Mutating an antibody Fv against a lipoyl-binding domain-containing protein

The starting design was an antibody Fv that sat with both chains against the strands and loops of a lipoyl-binding domain-containing protein from Bacillales. All structures and binding outcomes here were computed, and none was measured.

Target: MFEELITSPYNGVVQQVLVKEHVRIYEWEPLFMIKNDNGELLPVKVGVSGEIQSLEVQEGDNVIPGMVLAYVKEELVVSACD

Starting Fv: VH: EVQLVQSGPELKKPGASVKVSCKASGYTFTFYAINWVRQAPGQGLEWMGWISVLEGYPTYADDFKGRFVFSLDTSVSTAYLQISSLKAEDTAVYYCERFGRGSNWGQGTLVTVSS VL: DIQVTQSPSSLSASVGDRVTITCITSTDIRSQLNWYQQKPGKVPKLLISGASYLKPGVPSRFSGSGSGTDFTLTISSLQPEDVATYYCLQLYGSTWTFGQGTKVEIK

Structure prediction before any mutation:
Amino acid sequence: MFEELITSPYNGVVQQVLVKEHVRIYEWEPLFMIKNDNGELLPVKVGVSGEIQSLEVQEGDNVIPGMVLAYVKEELVVSACD
Amino acid sequence: EVQLVQSGPELKKPGASVKVSCKASGYTFTFYAINWVRQAPGQGLEWMGWISVLEGYPTYADDFKGRFVFSLDTSVSTAYLQISSLKAEDTAVYYCERFGRGSNWGQGTLVTVSS
Amino acid sequence: DIQVTQSPSSLSASVGDRVTITCITSTDIRSQLNWYQQKPGKVPKLLISGASYLKPGVPSRFSGSGSGTDFTLTISSLQPEDVATYYCLQLYGSTWTFGQGTKVEIK
């Protein structure tokens, strides 16, 4: 089982949190919307599927690059042909 | 419970050094940055800078580049502020703050610099 | 460097009054502004982030507004426990600046 830290790539403010603790996420689904320094509303996405283990931010929180937004347990894709 | 517990007050002479500690508990220390803020007696708040705990890199405000050093010991979830070549104008309360979620401040550390 | 001018420097008002504090920045900082409250003898407390996001546990009589260079903290009905010094912090980019503070007292 692999673990992933989802970090902010931006300096800005968390505009939306699109996930909750203990929910399943899928590759490239938007997890957060961050309003960056330029006023742009940008999604945070990751290329993994798994379960949110902890959610470290709320709407309105300030973030800087490298701050952790969420902690995910990545899951392996299991073939349905078993 | 998120807590930031700072070291006790310091009385120093000009030219000495001081190291203020800020021990964090109740959260994953590497997930958040630590802000340092100072307040001289009877004065307003001054932003000193922050340190990324995950990456270990400090950013300093212009007025605090030089004699002020932020550091970490992640094995004991502690942030440090070291001030060298102390001057009387360094007399202040020094706060650490967990930056990001919530409002979590250390209790402050009074550093007094006098002859 | 981004300059922050907070006004007024102090004010005195009656319980129930509407109180308005302003911060003006030298450069457009979008919505990258926090408001802090520091009661006498206490540590600062974050009230509002992102110019207008009220933090959990902060009374609803506090509100923040503005964007760009002009920002306002409003207390809709001043209470005795609101006696404090209020600070804005601009946090646009890599260098951040507190306003000089506004001391609020009860008449």
């Amino acid at each position: 089982m692999f673990e992933e830290l989802i970090t902010s790539p931006y300096n800005g403010v968390v505009q939306q949190v699109l996930v909750k603790e203990h929910v399943r996420i899928y590759e490239w689904e938007p997890l957060f919307m961050i309003k960056n320094d330029n006023g742009e509303l940008l999604p945070v996405k990751v290329g993994v599927s798994g379960e949110i283990q902890s959610l470290e931010v709320q709407e309105g929180d300030n973030v800087i690059p490298g701050m952790v937004l969420a902690y995910v347990k990545e899951e392996l894709v299991v073939s349905a042909c078993d | 419970e998120v807590q930031l517990v700072q070291s006790g007050p310091e009385l120093k002479k000009p030219g000495a050094s001081v190291k203020v500690s800020c021990k964090a508990s109740g959260y994953t220390f590497t997930f958040y940055a630590i802000n340092w803020v100072r307040q001289a007696p009877g004065q307003g708040l001054e932003w000193m800078g922050w340190i990324s705990v995950l990456e270990g890199y400090p950013t300093y405000a212009d007025d605090f580049k030089g004699r002020f050093v932020f550091s970490l010991d992640t094995s004991v979830s502690t942030a440090y502020l070291q001030i060298s070549s102390l001057k009387a104008e360094d007399t202040a309360v020094y706060y650490c703050e967990r930056f990001g979620r919530g409002s979590n401040w250390g209790q402050g550390t009074l550093v007094t610099v006098s002859s | 460097d981004i300059q922050v001018t907070q006004s007024p420097s102090s004010l005195s008002a009656s319980v129930g009054d509407r109180v308005t504090i302003t911060c003006i920045t030298s450069t457009d900082i979008r919505s990258q502004l926090n408001w802090y409250q520091q009661k006498p003898g206490k540590v600062p407390k974050l009230l509002i982030s992102g110019a207008s996001y009220l933090k959990p546990g902060v009374p609803s009589r506090f509100s923040g507004s503005g964007s760009g260079t002009d920002f306002t903290l409003t207390i809709s009905s001043l209470q005795p426990e609101d006696v404090a010094t209020y600070y804005c912090l601009q946090l646009y980019g890599s260098t951040w600046t507190f306003g000089q503070g506004t001391k609020v007292e009860i008449k």

Numbering is sequential along each chain. Heavy-chain aromatics covered target Leu5, Ile64, Met67 and Val68, while the light chain made polar contacts with target Asp37, Asp61 and Asn62. Each design was built on the best so far, the incumbent, and compared with it.

Design 1 changed heavy-chain Arg101 to Gln and light-chain Lys55 to Thr. The arginine had hydrogen-bonded to target Leu55's backbone, and the lysine had formed a salt bridge with target Asp61. The pair seemed to hurt predicted binding badly, and the complex could not be modelled reliably. Removing two positive charges beside an acidic surface was a plausible cause.

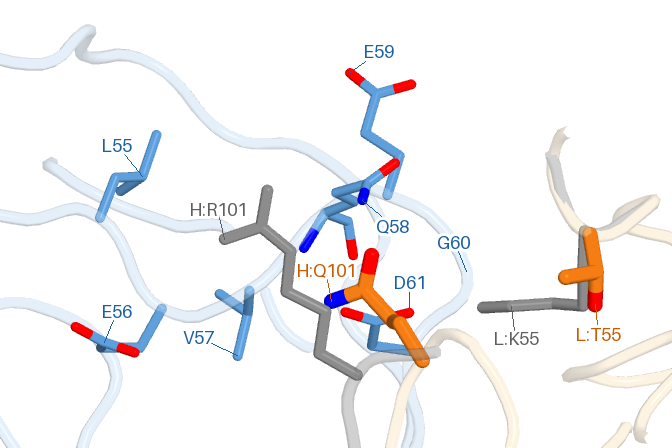
Heavy-chain Arg101 to Gln and light-chain Lys55 to Thr, overlaid on the incumbent's pose near target Leu55 and Asp61, with old side chains gray, new ones orange and target residues blue. Dashes in these pictures mark polar contacts in a single prediction; the text counts only contacts that most of the models share.

Design 2 changed heavy-chain Phe31 to Tyr and Gly100 to Phe. Phe31 had rested on target Leu5, Glu56 and Val68, while Gly100 grazed target Asp61, Asn62 and Met67. Predicted binding was severely impaired, with no trustworthy placement. Either the added hydroxyl or the new ring may have fitted poorly.

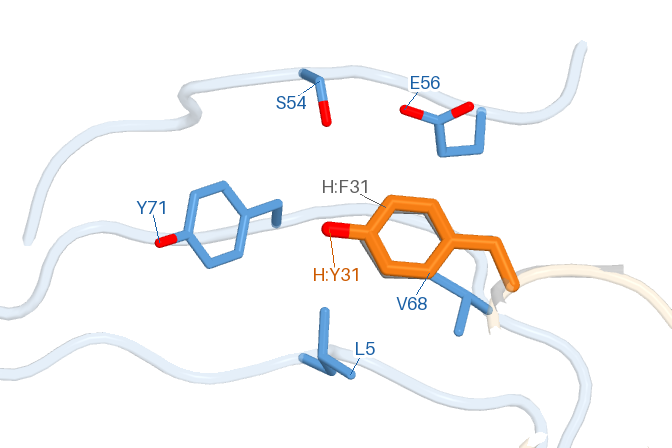
Heavy-chain Phe31 to Tyr, near target Leu5, Glu56 and Val68.

Design 3 changed light-chain Gln32, which lay against target Gly12 and hydrogen-bonded to target Asp37, to Leu. The mutation preserved modelled binding, and the incumbent stayed. Leucine touched both residues, so packing may have offset the lost bond.

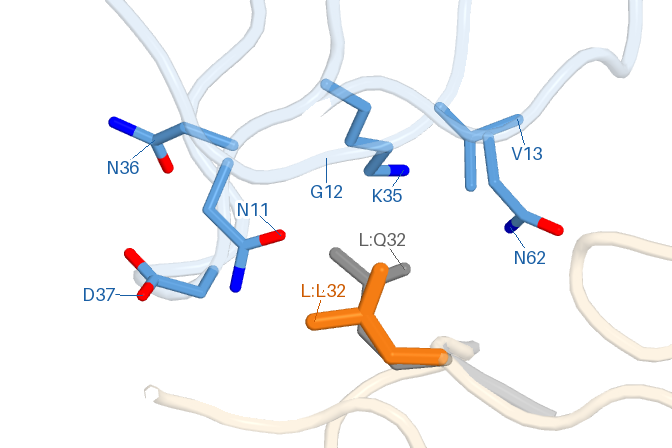
Light-chain Gln32 to Leu, near target Gly12 and Asp37.

Design 4 changed light-chain Asn34 to Thr and Pro56 to Phe. The asparagine had hydrogen-bonded to target Asn62, and the proline had brushed target Gln58. The changes appeared very damaging in the prediction, leaving the docking uncertain. Threonine may have missed Asn62, though the proline replacement could also have been responsible.

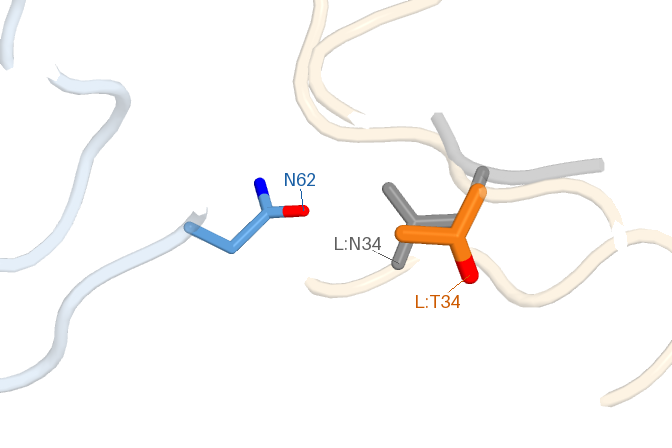
Light-chain Asn34 to Thr, near target Asn62.

Design 5 changed light-chain Tyr53 to Arg. The tyrosine had covered target Val13, Glu59 and Gly60 and hydrogen-bonded to target Gln15. Computed binding was far weaker, and no dependable structure emerged. A flexible cation apparently could not replace the flat ring, even beside a glutamate.

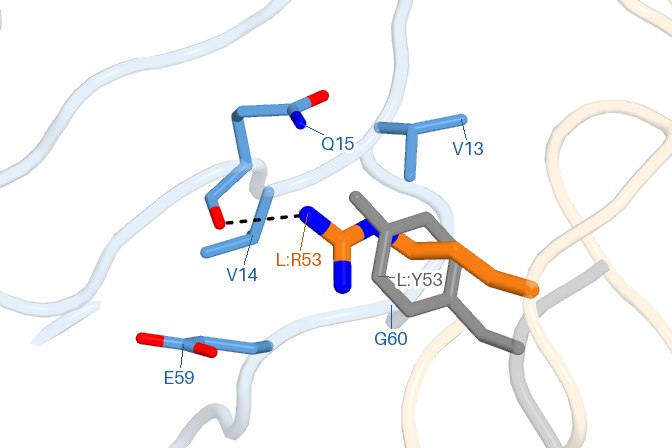
Light-chain Tyr53 to Arg, near target Val13, Gln15 and Glu59.

Design 6 changed heavy-chain Ser52, which had no consistent target contact, to Val. Engineered into the incumbent, the mutation tightened predicted binding and was kept. Valine settled against target Ile64 and Gly66, probably extending the hydrophobic patch. Heavy-chain Phe31 also reached target Tyr71, and heavy-chain Leu54 reached target Leu5.

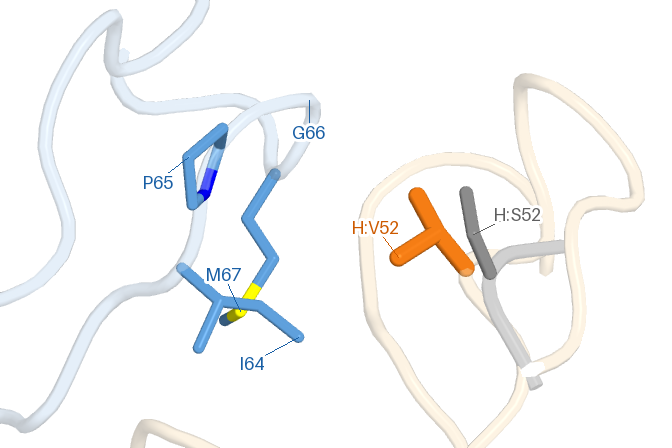
Heavy-chain Ser52 to Val, near target Ile64 and Gly66.

Design 7 changed light-chain Leu91, which leaned on target Asn62, to Glu. This seemed to hurt modelled binding greatly. Glutamate kept that contact and added a hydrogen bond to Asn62, but partly burying a negative charge against an acidic target probably cost more than the bond repaid.

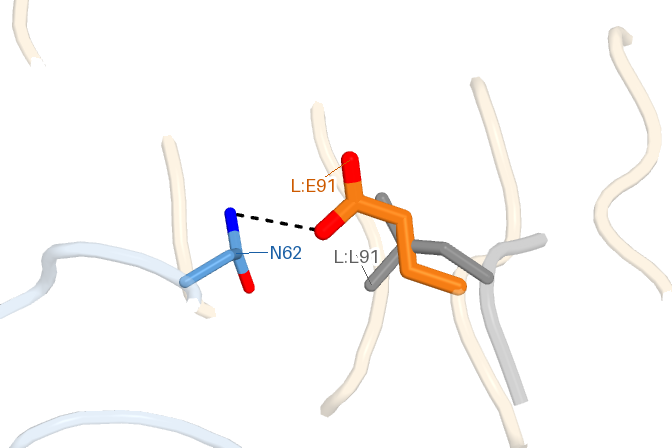
Light-chain Leu91 to Glu, near target Asn62.

Design 8 changed heavy-chain Phe31, now touching target Leu5, Glu56, Val68 and Tyr71, to Asn. Predicted binding was sharply impaired. Asparagine retained the backbone hydrogen bond with Val68 and gained bonds to Glu56 and Tyr71, but lost Leu5. Polar bonds were apparently a poor substitute for the ring's nonpolar surface.

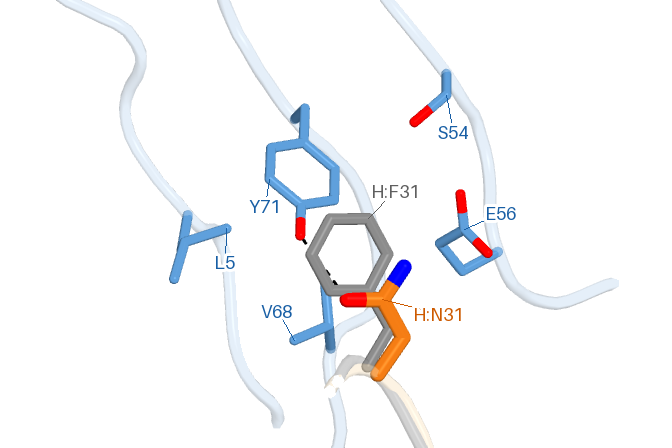
Heavy-chain Phe31 to Asn, near target Leu5, Glu56 and Tyr71.

Design 9 changed light-chain Gln32 to Ser and framework Ser49 to Val. The glutamine had contacted target Gly12 and Asp37, and Ser49 had hydrogen-bonded to target Gly60's backbone. Together they left computed binding about level and were not kept. Ser32 bonded to Asp37 but lost Gly12, while Val49 traded the backbone bond for packing against target Val13 and Gly60. Gains and losses may have cancelled.

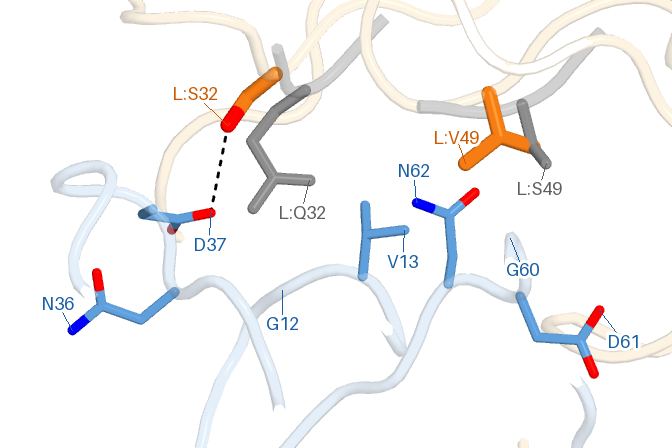
Light-chain Gln32 to Ser and Ser49 to Val, near target Val13, Asp37 and Gly60.

Design 10 changed light-chain Leu91, still against target Asn62, to Phe. The change looked very harmful to predicted binding, and the Fv could not be placed with confidence. The ring was possibly too bulky for a site that suited leucine's shape.

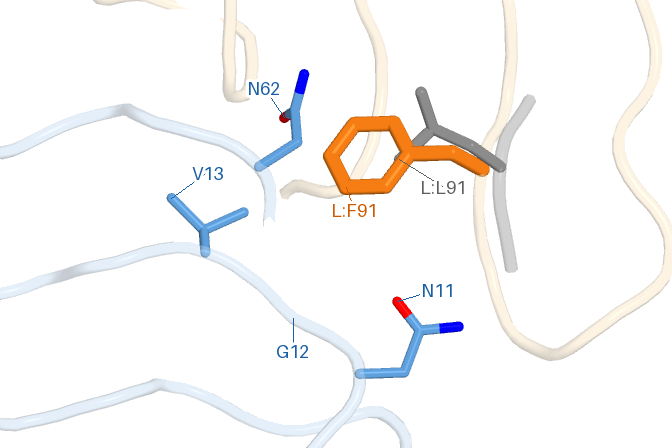
Light-chain Leu91 to Phe, near target Asn11 and Asn62.

Design 11 changed heavy-chain Arg101, which bonded to target Leu55's backbone and lay along target Asp61, to Ser. Modelled binding was much weaker, with no reliable arrangement. Serine presumably lacked the reach and charge for this acidic stretch.

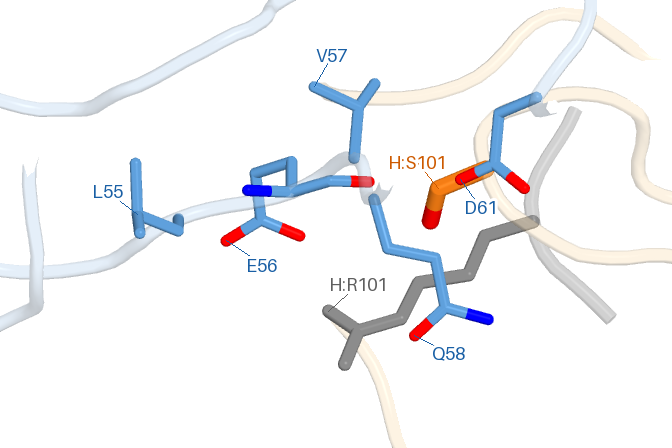
Heavy-chain Arg101 to Ser, overlaid on the incumbent's pose near target Leu55 and Asp61.

Design 12 changed light-chain Gln32 to Leu and Thr95 to Ser. The glutamine had met target Gly12 and Asp37, while the threonine had no lasting target contact. The pair tightened predicted binding and was carried forward. Leu32 lay against Gly12 and Asp37, Ser95 stayed unengaged, and heavy-chain Arg101 gained contact with target Glu56. Leu32 alone had been neutral before heavy-chain Val52 arrived, so neither mutation could take the credit, and the contacts offered no clear explanation.

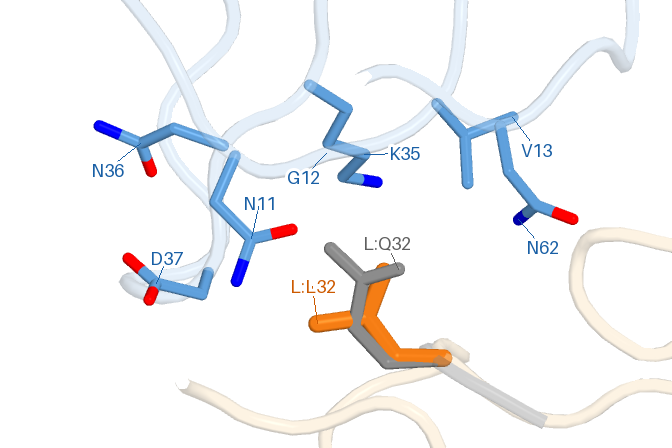
Light-chain Gln32 to Leu, near target Gly12 and Asp37.

Design 13 changed heavy-chain Val52, seated on target Ile64 and Gly66, to Gln. This seemed to hurt computed binding severely. Glutamine hydrogen-bonded to Gly66's backbone but lost Ile64. Serine had also missed Ile64, suggesting that this nonpolar contact was valine's advantage.

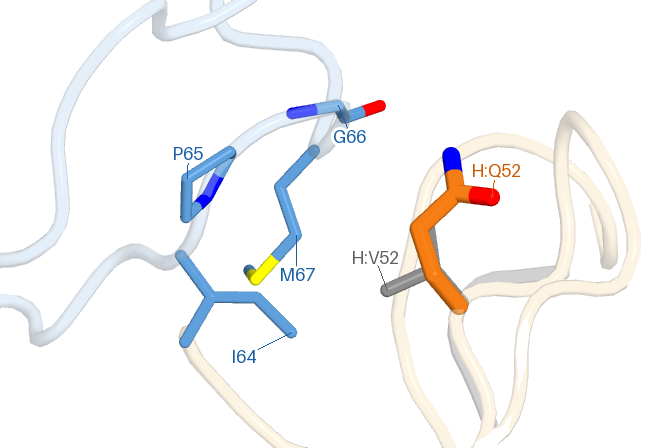
Heavy-chain Val52 to Gln, near target Ile64 and Gly66.

Design 14 changed light-chain Leu91 to Ile and Gly93 to Ser. The leucine by now only skimmed target Asn11 and Asn62, and the glycine's backbone bonded to Asn11. Predicted binding was impaired. Ile91 pressed against Asn62, while Ser93 lost the Asn11 bond and light-chain Tyr92's backbone gained one. Altered branching or lost glycine flexibility may have strained the loop.

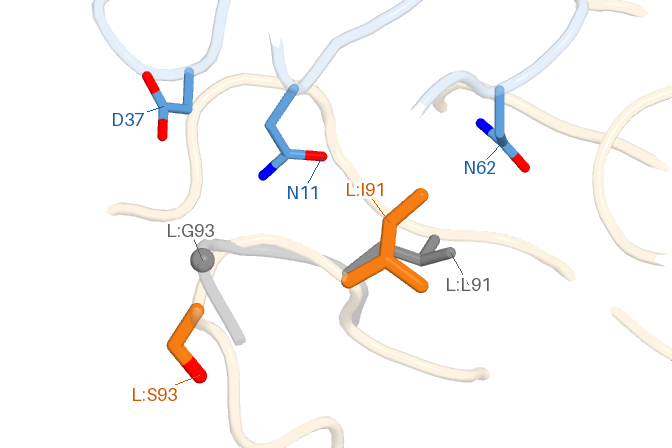
Light-chain Leu91 to Ile and Gly93 to Ser, near target Asn11 and Asn62.

Design 15 changed heavy-chain Gly100 to Leu and light-chain Asn34 to Asp. The glycine had grazed target Asp61, Asn62 and Met67, and the asparagine had bonded to Asn62. The mutations greatly loosened modelled binding, although Leu100 contacted target Val57, Asp61 and Met67 and Asp34 kept the bond. Heavy-chain Tyr32 and Arg101 lost packing against target Glu56 and Asp61, respectively. Crowding, the added negative charge or both could have been responsible.

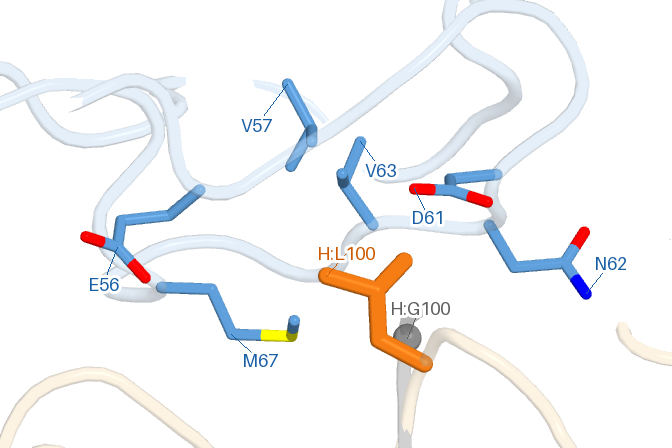
Heavy-chain Gly100 to Leu, near target Val57, Asp61 and Met67.

Design 16 changed heavy-chain Phe99, which covered target Asn62 and Met67, to Thr. The change appeared to cost a great deal of predicted affinity. Threonine hardly reached either residue, probably leaving a gap where the ring had been.

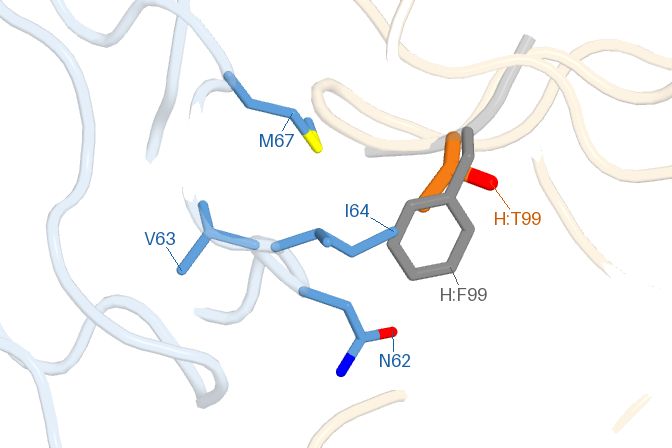
Heavy-chain Phe99 to Thr, near target Asn62 and Met67.

Design 17 changed light-chain Arg30 to Ser. The arginine had lain across target Asn38 and Gly39, bonding to Asn38's backbone. Predicted binding was improved, and the mutation was kept. Serine only brushed target Lys35, Asn36, Asp37 and Gly39, while light-chain Leu91 gained a backbone bond to target Asn11. Serine's own contacts did not explain the gain, though a smaller residue may have let neighbouring loops settle.

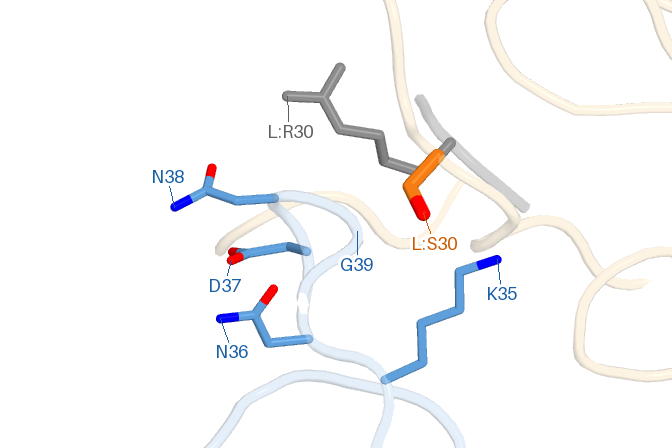
Light-chain Arg30 to Ser, near target Lys35, Asn38 and Gly39.

Design 17 was the overall best, with a confidently modelled interface and far better predicted binding than the start. It carried heavy-chain Ser52 to Val and light-chain Arg30 to Ser, Gln32 to Leu and Thr95 to Ser.

Final Fv: VH: EVQLVQSGPELKKPGASVKVSCKASGYTFTFYAINWVRQAPGQGLEWMGWIVVLEGYPTYADDFKGRFVFSLDTSVSTAYLQISSLKAEDTAVYYCERFGRGSNWGQGTLVTVSS VL: DIQVTQSPSSLSASVGDRVTITCITSTDISSLLNWYQQKPGKVPKLLISGASYLKPGVPSRFSGSGSGTDFTLTISSLQPEDVATYYCLQLYGSSWTFGQGTKVEIK

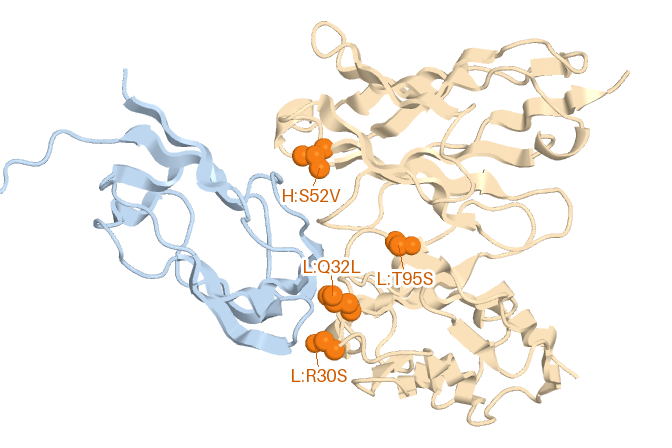
The final complex, with the target pale blue, the Fv pale orange and side chains that differ from the start as orange spheres.

On the heavy chain, the predictions favored nonpolar cover for the target's hydrophobic patch: Phe31 on target Leu5 and Val68, Val52 on target Ile64, and Phe99 on target Met67. They also favored the long, positive Arg101 beside target Leu55 and Asp61. On the light chain, they favored an aromatic at 53, leucine at 91 and a small serine at 30, while position 32 was tolerant. Heavy-chain Gly100 and light-chain Asn34, Lys55 and Gly93 looked worth keeping, though they were only changed in paired mutations. The main things to avoid were extra bulk or negative charge near target Asn62, and trading nonpolar packing for hydrogen bonds at heavy-chain 31 and 52.